User: The target is a plasmid stabilization system protein from Methylocystis, possibly a single domain, and the binder is a nanobody.

Target sequence: MNAFIQRSARDDIIQHYLYFLEVESPDLADRFLVAMNQAVDKIAGAPLAGSPRHFANPALAGLRMWRIEGFDQIRVYYVVRNDVFTIVRILHNRRDLGAIFEDQDLDEPEME

Starting nanobody: EVQLVESGGGLVQAGGSLRLSCVASGIIVSSHPIAWYRQPPGNERDWVATIWLDVLIYADSVKGRFTVSRDNAKNTLYLQMNSLEPEDTATYYCWDFNTRIWGQGTLVTVSS

How does this design sit?

Model: It lies against a largely helical face. In the nanobody, numbered sequentially, Trp52 of CDR2 nestles among target Ile5, Ile13, Met36, Asn37 and Val40. Framework Trp47 and CDR2's Thr50 and Ile57 gather around target Tyr17, while CDR1 and CDR3 cover the helix bearing target Asp30, Leu33 and Asn37. Every structure and outcome here is computed, not measured.

User: What does L53F+V55L do in CDR2?

Model: This candidate is a much poorer predicted binder. Phe53 extends leucine's contact with target Ile5 to Ala3 and Val40, and Leu55 keeps valine's partners, target Arg10, Ile13 and Ile14. However, binder Thr50 stops packing against target Tyr17, so the added bulk may shift the loop.

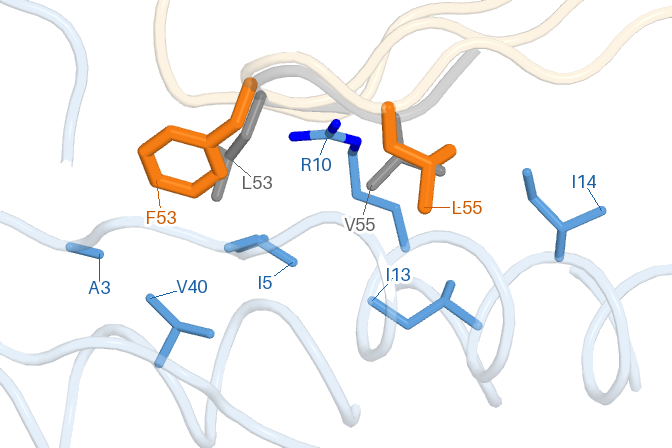
L53F+V55L near target Ile5, Arg10, Ile13 and Ile14, with old side chains gray, new ones orange and target residues blue. Throughout, dashed lines are the polar contacts of just the one model drawn; a bond that most other predictions lack is treated as absent in the text.

User: And I57L?

Model: It comes out behind in the prediction. Ile57 touches target Ile14, Tyr17 and Leu18. Leucine misses Leu18, as binder Trp47 now does, and binder Thr50 loses its hold on Tyr17. With size unchanged, isoleucine's branching seems to matter.

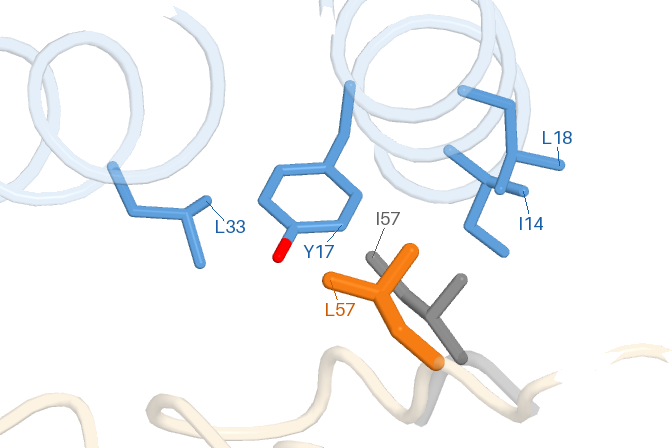
I57L beside target Ile14, Tyr17 and Leu18.

User: How about T50S+D54Y?

Model: The pair is predicted to destabilize the complex considerably. Ser50 keeps the hydrogen bond to target Tyr17 but, lacking threonine's methyl, loses the packing. Asp54 only grazes target Arg10, whereas Tyr54 rests against Arg10 and Glu112. Either edit could be responsible.

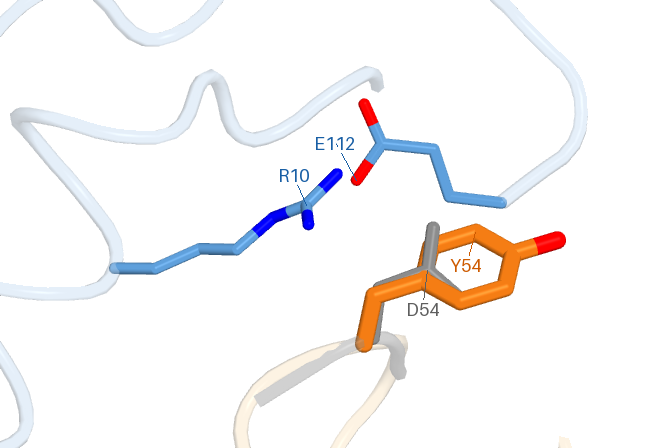
D54Y with target Arg10 and Glu112.

User: What happens with P33A in CDR1?

Model: It is predicted to bind far more weakly. Pro33 touches target Leu33 and Asn37, while alanine reaches only Leu33. Proline's ring may also hold the loop in shape.

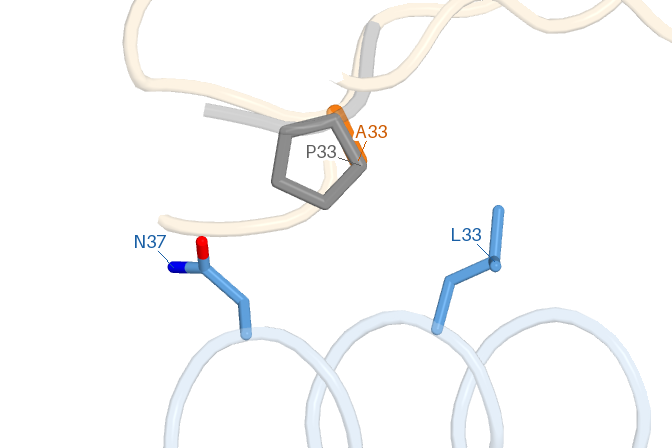
P33A next to target Leu33 and Asn37.

User: And L53I+V55Q?

Model: This candidate falls far behind in the prediction. Leu53 normally meets target Ile5, and Val55 meets target Arg10, Ile13 and Ile14. Polar glutamine may suit those isoleucines poorly, but no reliable pose emerges to check that.

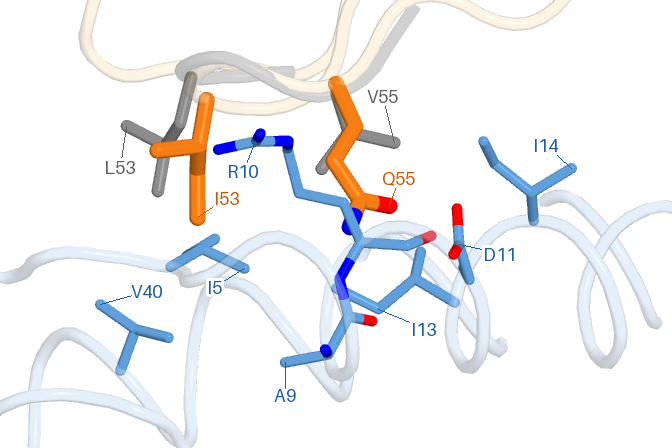
L53I+V55Q overlaid on the earlier pose, near target Ile5, Arg10, Ile13 and Ile14.

User: What about V55L alone?

Model: It is a poorer predicted binder. Leucine retains target Arg10, Ile13 and Ile14, and binder Asp54 even gains a salt bridge to Arg10, so the contacts don't explain the decline. The larger drop with L53F+V55L suggests that phenylalanine adds its own cost.

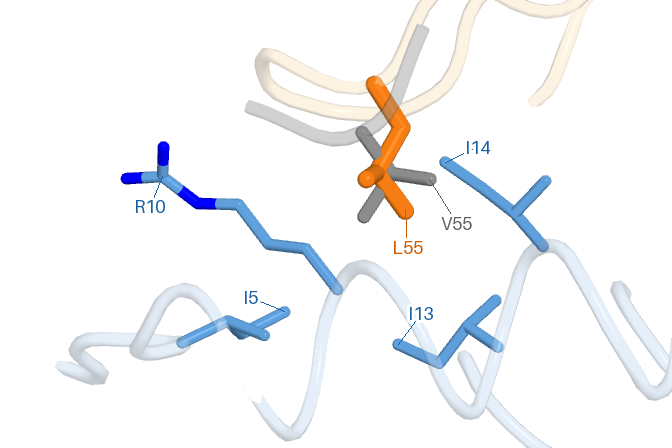
V55L against target Arg10, Ile13 and Ile14.

User: How does R100Y fare in CDR3?

Model: Predicted binding is weaker. Arg100 just brushes target Asp27 and Arg31, and tyrosine finds no lasting partner. A positive charge near Asp27 may help even without close contact.

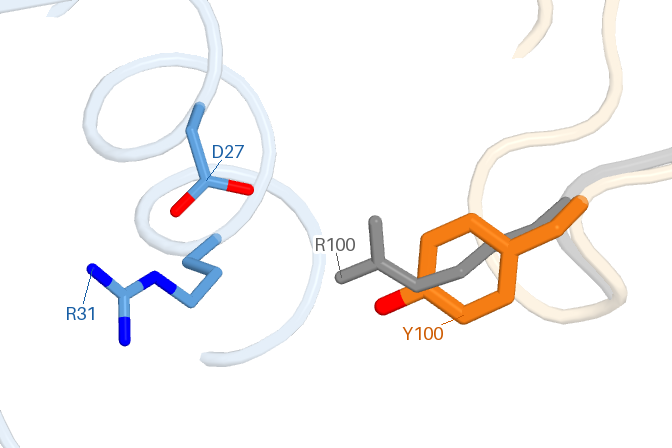
R100Y near target Asp27 and Arg31.

User: And W52L?

Model: It is predicted to destabilize the complex severely. Leucine keeps target Met36 and Asn37 but gives up Ile5, Ile13, Val40 and the hydrogen bond to Asn37. A new hydrogen bond from binder Trp47 to target Tyr17 doesn't compensate. The site appears to need tryptophan's broad ring.

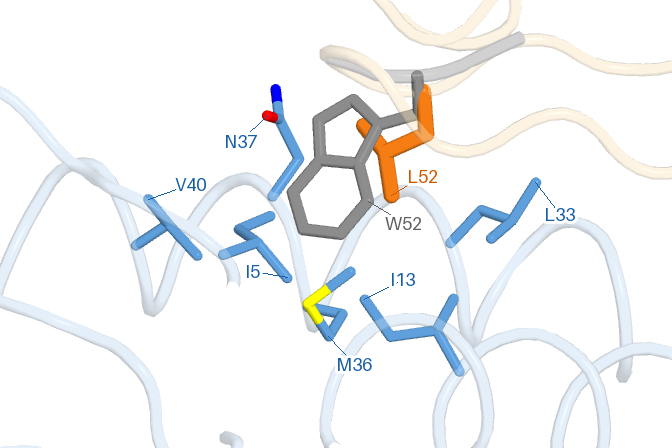
W52L among target Ile5, Ile13, Met36, Asn37 and Val40.

User: What does T50S+V55P give?

Model: A much poorer predicted binder, with no dependable pose. Serine removes a methyl beside target Tyr17, and proline could distort the backbone where Val55 meets target Arg10, Ile13 and Ile14. Their effects can't be separated.

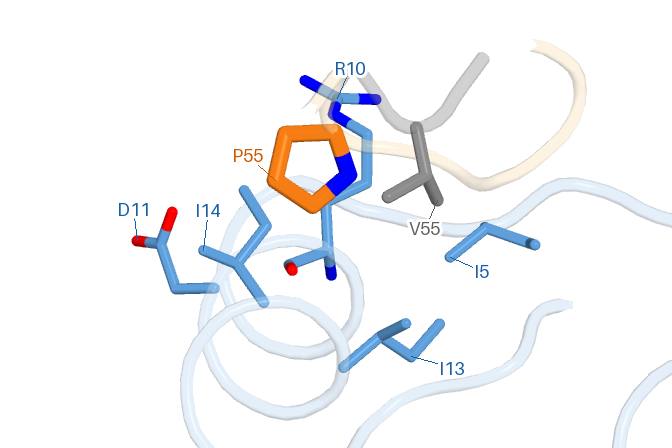
V55P superimposed on the earlier pose, by target Arg10, Ile13 and Ile14.

User: How about S31K+N98L?

Model: This candidate comes out ahead in the prediction and becomes the best design so far. In CDR1, Ser31's backbone hydrogen bond to target Asn37 gives way to a glancing contact from lysine. In CDR3, Asn98 only skims target Val34 and Asn37, whereas Leu98 settles onto Val34. That hydrophobic match is a plausible cause, though neither edit appears alone.

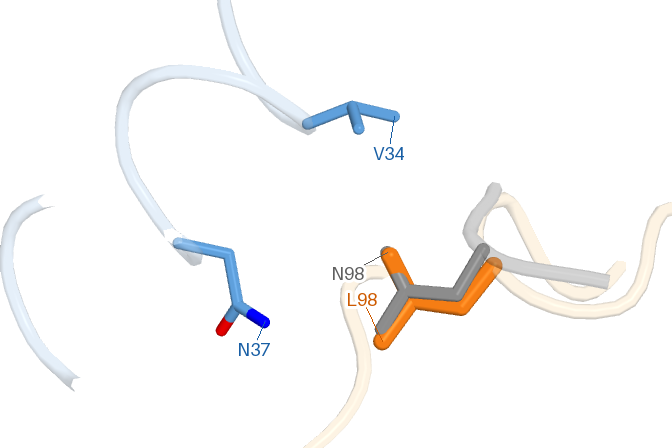
N98L beside target Val34 and Asn37.

User: With those carried forward, what does L53F+I57N do?

Model: It is predicted to bind much more weakly than the best design so far, and its pose is uncertain. Phenylalanine adds bulk where Leu53 meets target Ile5. Asparagine puts a polar amide where Ile57 covers target Ile14, Tyr17 and Leu18, probably a poor match.

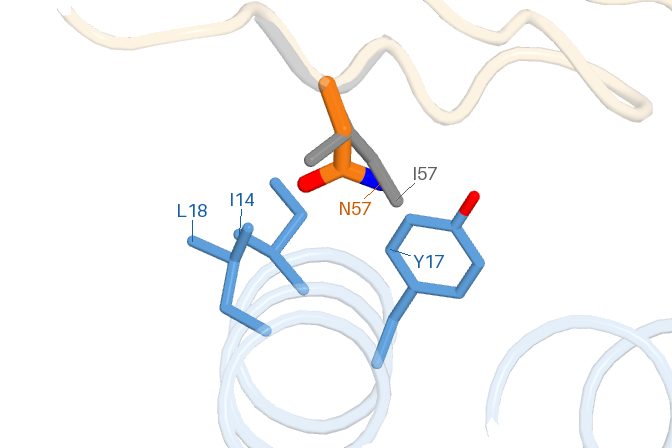
I57N placed on the earlier pose, near target Ile14, Tyr17 and Leu18.

User: And F97M in CDR3?

Model: It is predicted to stabilize the complex, so it joins S31K+N98L in the best design so far. Phe97 at this stage touches target Asp30, Leu33 and Val34; methionine trades Val34 for Tyr17. Binder Trp95 gains a hydrogen bond to target Asp30, and binder Arg100 a salt bridge to target Asp27, although binder Pro33 slips off target Asn37 and binder Val55 off target Ile14. The flexible side chain may let CDR3 seat better.

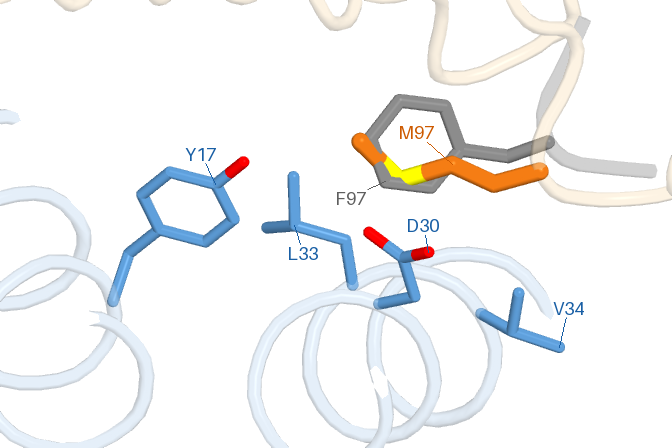
F97M among target Tyr17, Asp30, Leu33 and Val34.

User: What about P33R on that design?

Model: It lands far behind in the prediction. Arginine keeps proline's contact with target Leu33 and adds a salt bridge to target Asp30. But binder Trp95 loses its hydrogen bond to Asp30, binder Met97 moves from target Tyr17 to Val34, and binder Leu98 leaves Val34. Binder Asp60 also nears target Glu22, a like charge. Arginine seems to displace CDR3, and alanine's result likewise points to proline's shape.

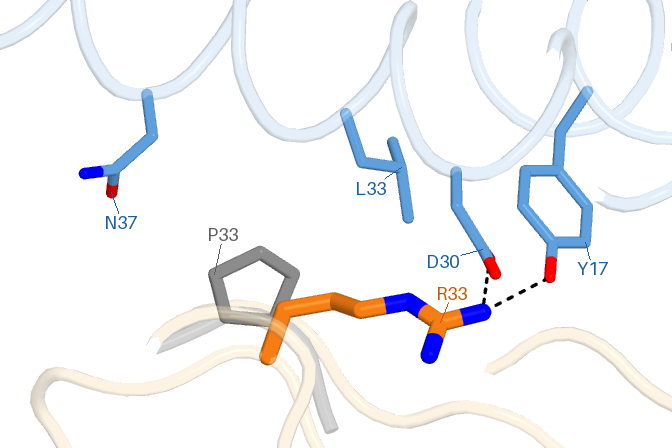
P33R near target Asp30 and Leu33.

User: And D54Y+W95R?

Model: Predicted binding is far weaker. Asp54 has a salt bridge to target Arg10 in the best design so far, and tyrosine scarcely reaches that residue. Arg95, despite its complementary charge, only grazes target Asp30, where tryptophan makes a hydrogen bond. Binder Arg100 also loses target Asp27.

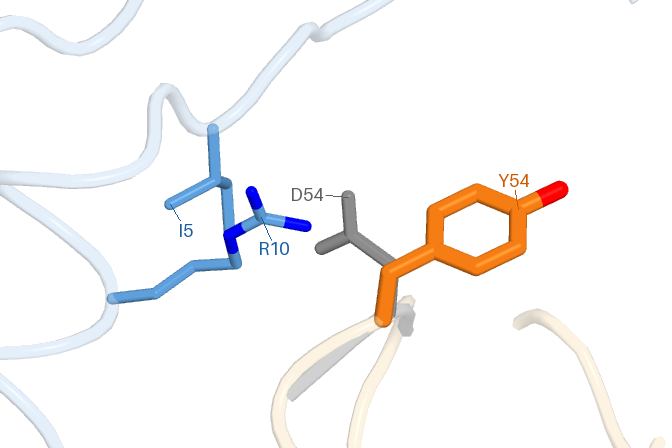
D54Y beside target Ile5 and Arg10.

User: How does T50I+W52G fare?

Model: It is a far poorer predicted binder, without a trustworthy pose. Isoleucine lacks the hydroxyl that Thr50 offers target Tyr17, and glycine removes the whole ring lying between target Ile5 and Asn37. W52L suggests that losing the ring could be enough.

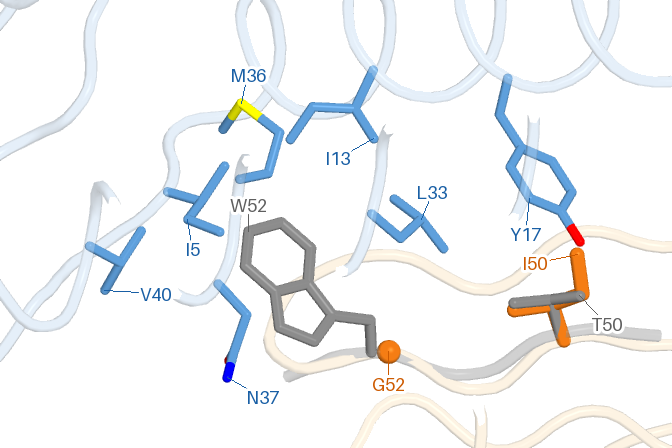
T50I+W52G overlaid on the earlier pose, with target Ile5, Tyr17, Met36 and Asn37.

User: What about D54S?

Model: It comes out about level in the prediction and isn't carried forward. Serine gives up the salt bridge to target Arg10 and only brushes Ile5 and Arg10. The bridge therefore looks dispensable, so the drop with D54Y+W95R more likely reflects tyrosine's bulk or the loss of binder Trp95.

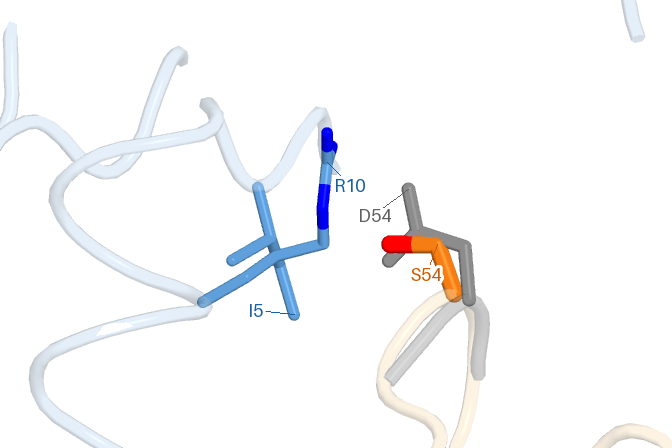
D54S near target Ile5 and Arg10.

User: Which design is best overall?

Model: The one carrying S31K+F97M+N98L, a far better predicted binder than the start, with a confidently modelled interface.

Final nanobody: EVQLVESGGGLVQAGGSLRLSCVASGIIVSKHPIAWYRQPPGNERDWVATIWLDVLIYADSVKGRFTVSRDNAKNTLYLQMNSLEPEDTATYYCWDMLTRIWGQGTLVTVSS

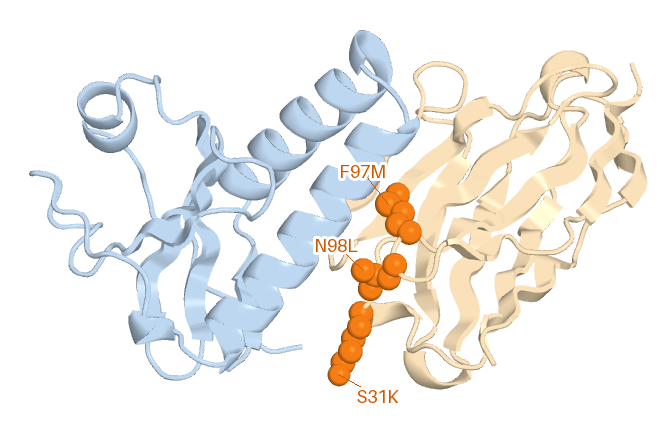
The whole final complex, with the target pale blue, the binder pale orange and side chains that differ from the start as orange spheres.

User: So what does this target want from a binder?

Model: The predictions favor a close hydrophobic fit edged with polar contacts. On the binder, that means a large aromatic Trp52 spanning target Ile5, Ile13, Met36 and Val40 while hydrogen bonding to Asn37. Beta-branched Val55 and Ile57 suit the helix running from target Arg10 to Leu18, and compact Pro33 suits target Leu33. Binder Trp47, Thr50 and Leu53 complete the fit, though none is edited alone.

In CDR3, the predictions favor flexible Met97 between target Tyr17 and Leu33, probably hydrophobic Leu98 on target Val34, Trp95 as a donor to target Asp30, and positive Arg100 near target Asp27. Binder position 54 accepts aspartate or serine.

They argue against shrinking binder Trp52, replacing its Pro33, swapping leucine in at 55 or 57, adding bulk at 53, or gaining a salt bridge at the expense of the surrounding packing.